# Fitting a nanobody to ribosomal RNA large subunit methyltransferase H

How can a nanobody grip a surface where charged side chains, exposed backbone and hydrophobic groups lie side by side? Each polar group it buries gives up water and needs a new partner. This site, on ribosomal RNA large subunit methyltransferase H from a gammaproteobacterium, posed that problem across helices, strands and loops.

Target: MLKLEIISIGTAYPAWIKDALSEYQKRLGNQCKLSLKEIPIVKNNKKGNSSEKKLEEGNRIESFIDRSSYIVAMDQKGSQWTSESLAKKLVAWSLSKSKFQFLIGGPEGLSSAVLDRSDIIWSLSKLTLPHALARLVLLEQLYRAFMINNKHPYHR

Starting nanobody: QVQLVESGGGLVQPGGSLRLSCAASGSILRLGTVGWYRQAPGEQRESVASMTPRGSANYADSVKGRFTISRDNAKNTVALQMNSLKPEDTAVYYCHARDFQSEDIPDYWGQGTQVTVSS

Folding the sequences together gives this model.
């Protein structure tokens, strides 16, 4: 069974986001071993320097990256894919790696160091998404990809 | 267009070593996952080793500890260092790359290089 881990910056979410995340964890539980790793936003750095905050958040993310995992960075500058292409990628990735880690940065985005250490950079949308919503969209697309591969009518 | 060309195959005694090299006519970094497959006569092609763009390697159980995959981005090459070779390692070895950035996920294959382990 594939292991999927979502590593993201931020722990404070509205209740409707938490409820939705719980629903997707339930749905995905039959398809993979899903883990959500939430990293607190950097505090007490009151310099107003987004580059320093981004770097510190990146360092924290890097500490959770497994050496044997396939690393997917979520960034608006990444490649965009159809749901069908993602489904194909998921199958092809699983031929060589059993664990995948998806990285979602905080409000300042992912640092260049994290992006350089990733295997692929994926953009969910050209539109700007709040990071909490981006996490939900990621989970929906992963679930849809599994349903495509199972030939389930969830995806038309 | 990507072309992969292998070199370094040959005849070697059991226990010996060989280093295979694969030169790419495009950027290896843009190809995504690169690696080596092998095929013995009458058998199916099997994965030997692979490496993701960030350098994360994966090996078949039969070669772990004996083979090492490496990538040289400056020379645009991928290498397979094969140590402690056994007769069962005899096969045609193929360089392989898969482009996960592309919508279609194309595969690229070299023509192969023969490795023979015999006394």
């Amino acid at each position: 069974m594939l292991k999927l881990e979502i590593i993201s910056i931020g722990t404070a979410y509205p209740a409707w986001i938490k409820d939705a995340l719980s629903e997707y964890q339930k749905r995905l539980g039959n398809q993979c071993k899903l883990s959500l790793k939430e990293i607190p936003i950097v505090k007490n750095n009151k310099k107003g320097n987004s580059s320093e905050k981004k770097l510190e958040e990146g360092n924290r993310i890097e500490s959770f990256i497994d050496r044997s995992s396939y690393i997917v960075a979520m960034d608006q500058k990444g490649s965009q894919w159809t749901s069908e292409s993602l489904a194909k990628k998921l199958v092809a990735w699983s031929l060589s790696k059993s664990k995948f880690q998806f990285l979602i940065g905080g409000p300042e985005g992912l640092s260049s160091a994290v992006l350089d250490r990733s295997d692929i950079i994926w953009s969910l949308s050209k539109l700007t998404l709040p990071h909490a919503l981006a996490r939900l969209v990621l989970l929906e697309q992963l679930y849809r990809a599994f349903m495509i591969n199972n030939k389930h009518p969830y995806h038309r | 267009q990507v072309q992969l060309v292998e070199s370094g195959g040959g005849l070697v005694q059991p226990g010996g070593s060989l280093r295979l090299s694969c030169a790419a006519s495009g950027s290896i970094l843009r190809l995504g996952t690169v690696g080596w497959y092998r095929q013995a006569p009458g058998e199916q092609r099997e994965s030997v080793a692979s490496m993701t763009p960030r350098g994360s390697a994966n090996y078949a159980d039969s070669v772990k500890g004996r083979f090492t995959i490496s990538r040289d981005n400056a020379k645009n090459t991928v290498a397979l260092q094969m140590n402690s070779l056994k007769p069962e390692d005899t096969a045609v070895y193929y360089c392989h790359a898969r482009d996960f950035q592309s919508e279609d996920i194309p595969d690229y294959w070299g023509q192969g290089t023969q490795v023979t382990v015999s006394s």

All structures and binding verdicts here came from computation, not experiment. Residues are numbered sequentially along each chain, not by an antibody scheme. Each mutant was compared with the baseline, the best design up to that point.

## Phenylalanine 100 to valine

In the nanobody's CDR3 loop, Phe100 packed against the target's Ala92 and Trp93, and its backbone hydrogen-bonded to Lys89. The calculation strongly disfavored valine. No reliable binding pose emerged, perhaps because valine lost the ring's packing and offered no polar bond in exchange.

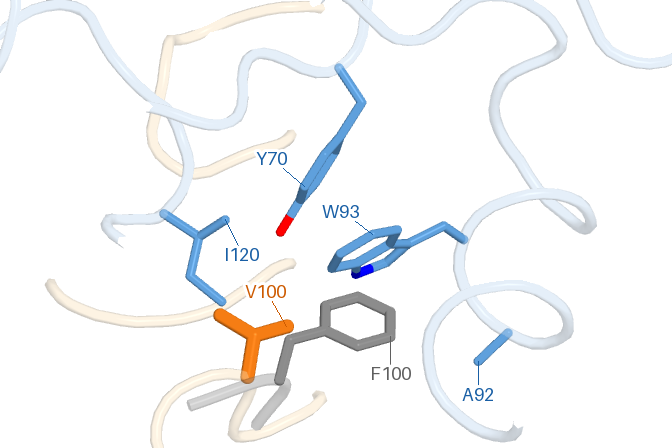
Phenylalanine 100 to valine, overlaid on the baseline pose, with the old side chain gray, the new one orange and target Tyr70, Ala92, Trp93 and Ile120 blue. Throughout, dashed lines are the polar contacts of just the one model drawn; the discussion ignores those that don't recur across predictions.

## Arginine 98 to tryptophan

Arg98, also in CDR3, only grazed the target's Ala92 and Leu95. Tryptophan was predicted to be damaging. The mutant could not be placed with confidence; a rigid ring may have fitted less easily than a flexible chain.

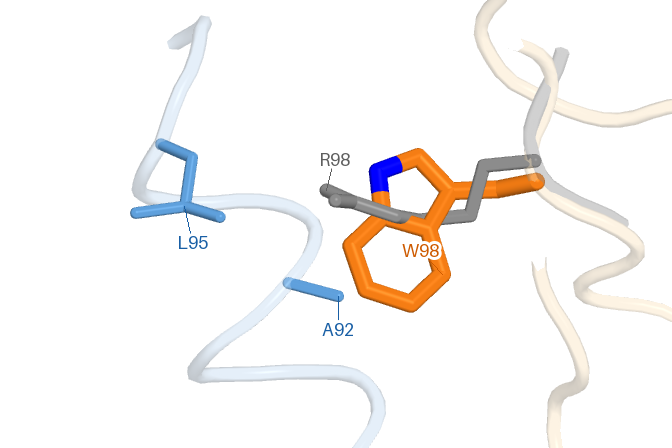
Arginine 98 to tryptophan, beside target Ala92 and Leu95.

## Arginine 54 to lysine and asparagine 58 to leucine

In CDR2, Arg54 formed a salt bridge with the target's Asp119 and hydrogen-bonded to the backbone of Asp66, Arg67 and Ser69. Asn58 bonded to the backbone of target Ser96. The pair was heavily disfavored by the calculation and left the pose uncertain. Lysine lacks arginine's broad fan of donors and leucine's side chain cannot hydrogen-bond, so either could have been responsible.

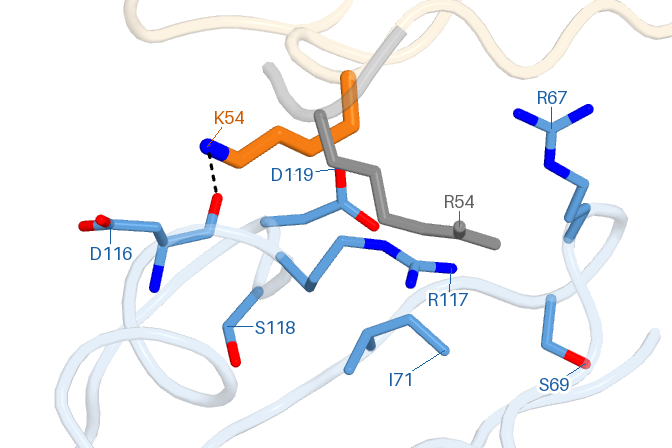
Arginine 54 to lysine, near target Arg67, Ser69, Ile71 and Asp119.

## Phenylalanine 100 to tryptophan

This substitution enlarged the ring lying against the target's Ala92 and Trp93. It was predicted to be severely damaging. Again there was no dependable pose, suggesting limited room for extra bulk.

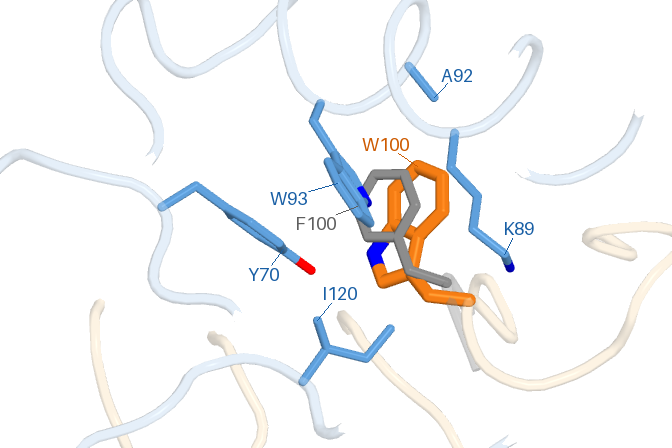
Phenylalanine 100 to tryptophan, near target Tyr70, Ala92 and Trp93.

## Serine 56 to threonine

Ser56 in CDR2 hydrogen-bonded to the target's Lys97 and the backbone of Arg67. Threonine was strongly disfavored by the calculation. The mutant found no convincing pose even though the hydroxyl remained, so the added methyl group may have crowded the site.

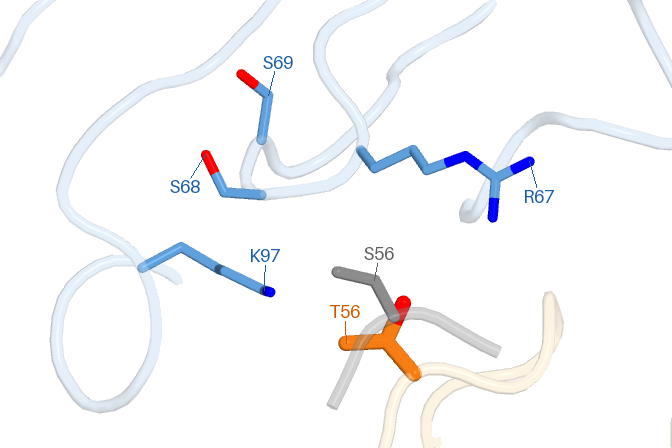
Serine 56 to threonine, near target Arg67, Ser68 and Lys97.

## Asparagine 58 to threonine

Asn58 hydrogen-bonded to the backbone of the target's Ser96. The calculation favored threonine, and this mutant became the baseline. Thr58 kept that bond and added one to Lys97, its compact hydroxyl apparently well placed for both partners.

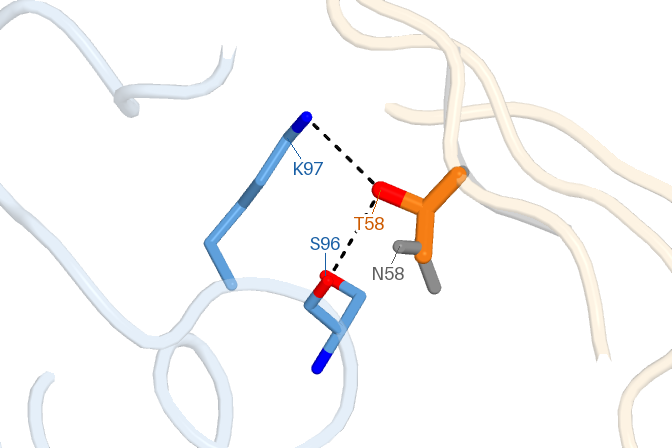
Asparagine 58 to threonine, beside target Ser96 and Lys97.

## Proline 106 to leucine

Pro106 in CDR3 had no lasting contact with the target. Leucine was predicted to be advantageous and was carried forward.

Leu106 made no steady contact either. However, the backbones of nanobody Gln101 and Glu103 gained hydrogen bonds to target Ser79 and Lys89, respectively, while Glu103's side chain lost its bond to Ser85. Removing proline's constraint may have let the loop settle differently.

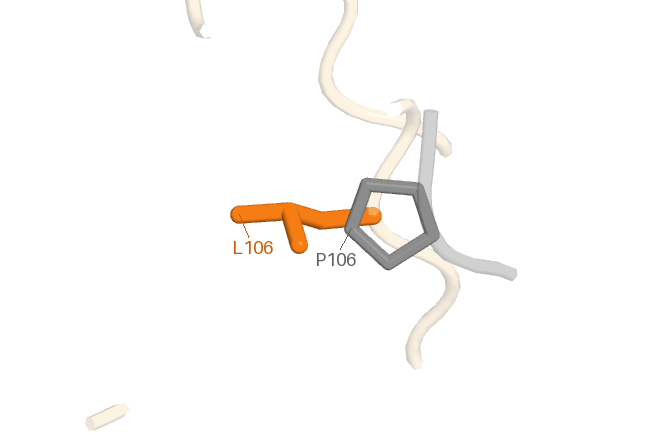
Proline 106 to leucine, with no target residue close enough to draw.

## Serine 56 to tyrosine

Ser56 still linked the target's Arg67 backbone and Lys97. The calculation disfavored tyrosine. The ring packed against Arg67 and Ser68, but serine's hydrogen bonds vanished, as did those of nanobody Thr58. New packing, here and at target Tyr70 and Ile120, apparently did not repay the loss.

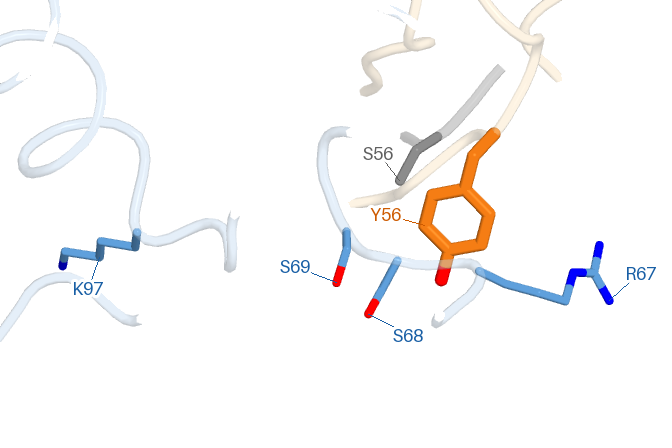
Tyrosine in place of serine 56, near target Arg67, Ser68 and Lys97.

## Phenylalanine 100 to aspartate and serine 102 to glutamine

Phe100 rested on the target's Ala92 and Trp93, and both it and Ser102 bonded to Lys89 through their backbones. Together the substitutions were predicted to be highly advantageous, giving a new baseline.

With the backbone bonds intact, Asp100 hydrogen-bonded to target Trp93 and Gln102 to Ser79. Nanobody Arg98 now packed on Ala92 and bonded to its backbone, while Gln101 bonded to the backbone of target Ile121. This polar network probably outweighed the lost ring, but neither substitution was tested alone.

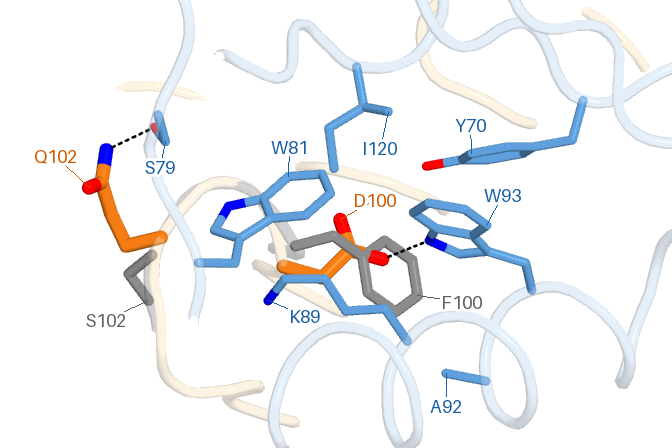
Phenylalanine 100 to aspartate and serine 102 to glutamine, near target Ser79, Lys89 and Trp93.

## Serine 56 to glutamine

Here a longer polar side chain replaced the serine bridging the target's Arg67 and Lys97. The predicted damage was large. Gln56 bonded to the Arg67 backbone and packed on that residue, but both it and nanobody Ala57 lost their bonds to Lys97. As with threonine and tyrosine, anything larger than serine seemed to fit poorly.

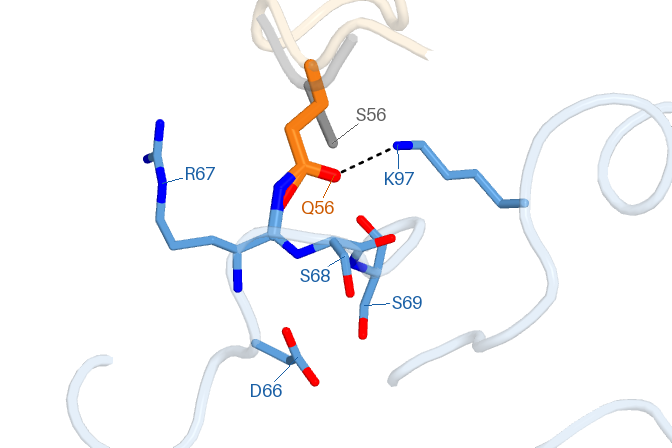
Serine 56 to glutamine, near target Asp66, Arg67 and Lys97.

## Serine 50 to asparagine

Ser50 in CDR2 just brushed the target's Ser96. Asparagine was predicted to be tolerated, with little change, and was not retained. It packed against Ser96 but added no hydrogen bond, which may explain the flat result.

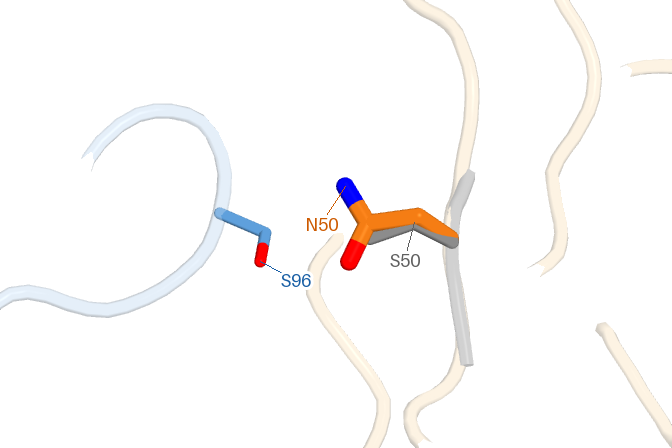
Serine 50 to asparagine, beside target Ser96.

## Arginine 98 to glutamate

Arg98 by now packed on the target's Ala92 and hydrogen-bonded to its backbone. The calculation weighed heavily against glutamate. Glu98 held no steady contact, and nanobody Glu103 lost its backbone bond to target Lys89. A carboxylate cannot donate to a backbone carbonyl, and it may also have repelled the nanobody's own Asp100.

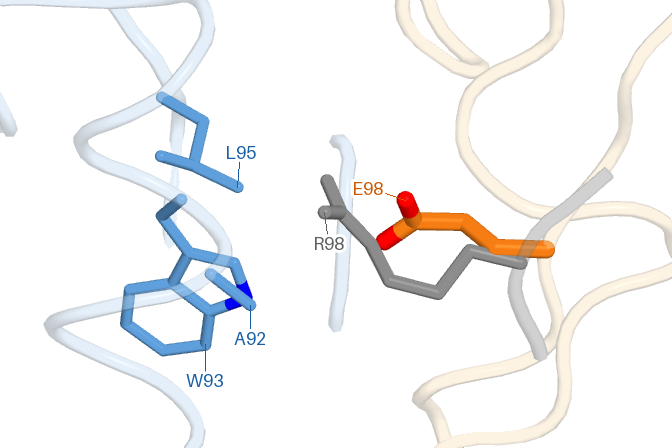
Arginine 98 to glutamate, near target Ala92, Trp93 and Leu95.

## Isoleucine 105 to tryptophan

Ile105 in CDR3 lay against the target's Lys88 and Lys89, whose long stems offer hydrocarbon surface. Tryptophan was predicted to be very damaging. It extended the packing to Ala92, and some contacts appeared elsewhere, but Arg98 lost its bond to target Ala92 and Gln102 its bond to Ser79. The ring probably displaced its neighbors.

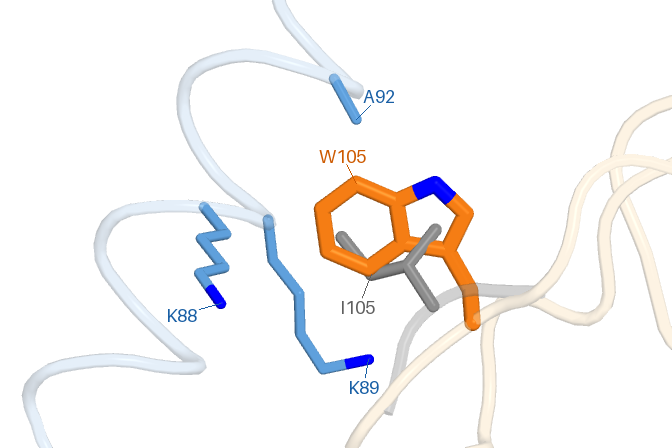
Isoleucine 105 to tryptophan, near target Lys88, Lys89 and Ala92.

## Threonine 52 to arginine

Thr52 in CDR2 packed on the target's Tyr70, Lys97 and Asp119 and hydrogen-bonded to Asp119. Arginine was sharply disfavored by the calculation. It formed a salt bridge with Asp119, but nanobody Arg54 lost its bonds to the Asp66 and Arg67 backbone. The new arginine seemed to compete with the existing one.

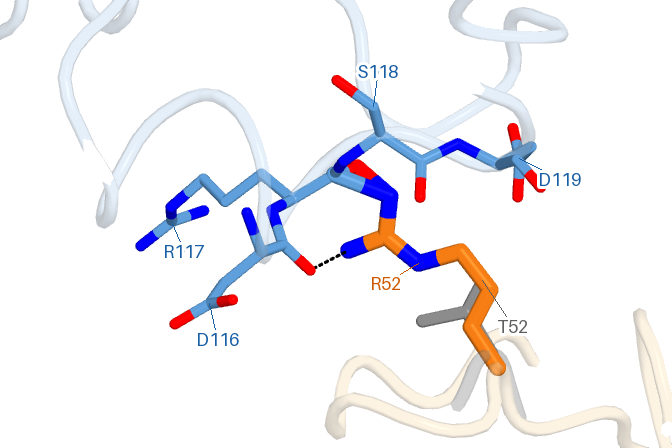
Threonine 52 to arginine, with the old nanobody overlaid on the new pose, near target Arg117, Ser118 and Asp119.

## Glutamate 103 to asparagine

Glu103 in CDR3 packed on the target's Thr82 and Ser85, hydrogen-bonded to Thr82, and bonded through its backbone to Ser85 and Lys89. Asparagine was predicted to be neutral, so the baseline stood. Asn103 lost the packing but kept the hydrogen bonds, suggesting that these mattered more than charge.

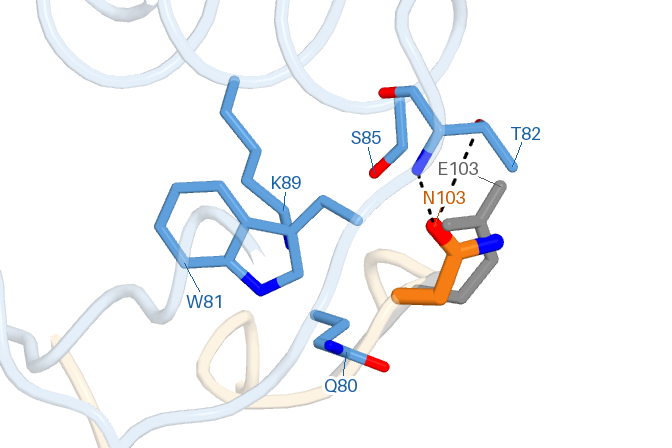
Glutamate 103 to asparagine, near target Thr82, Ser85 and Lys89.

## What this target wants from a binder

The best design combined asparagine 58 to threonine, proline 106 to leucine, phenylalanine 100 to aspartate and serine 102 to glutamine. The calculation strongly favored it over the start and modelled its interface with confidence.

Final nanobody: QVQLVESGGGLVQPGGSLRLSCAASGSILRLGTVGWYRQAPGEQRESVASMTPRGSATYADSVKGRFTISRDNAKNTVALQMNSLKPEDTAVYYCHARDDQQEDILDYWGQGTQVTVSS

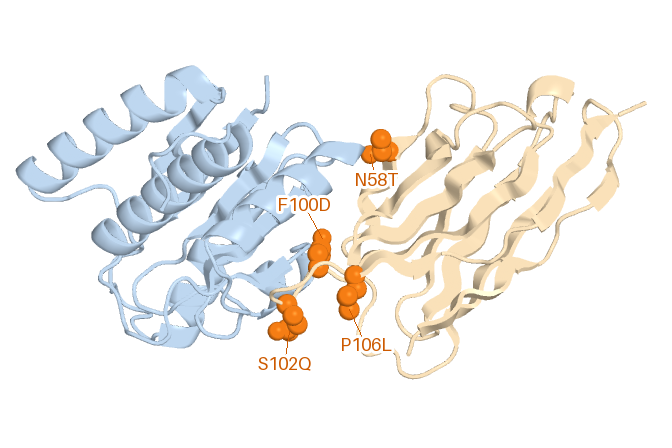
The final complex, with the target pale blue, the nanobody pale orange and the substituted side chains as orange spheres.

In CDR2, the predictions favored Arg54 spanning the target's Asp119 and loop backbone, supported by small hydroxyl side chains: Thr52 at Asp119, and Ser56 and Thr58 at Lys97.

In CDR3, they favored a flexible donor, Arg98, at the target's Ala92, and the polar pair Asp100 and Gln102 at Trp93 and Ser79. Gln101 added bonds to Ser79, Trp81 and Ile121. Position 103 accepted either glutamate or asparagine as a partner for Thr82. Isoleucine at 105 suited the target's lysine stems, and leucine was preferred to proline at 106.

The predictions argued against enlarging position 56, placing tryptophan at 98, 100 or 105, or using valine at 100, glutamate at 98 or arginine at 52. Extra packing or a new salt bridge did not pay when it cost existing hydrogen bonds.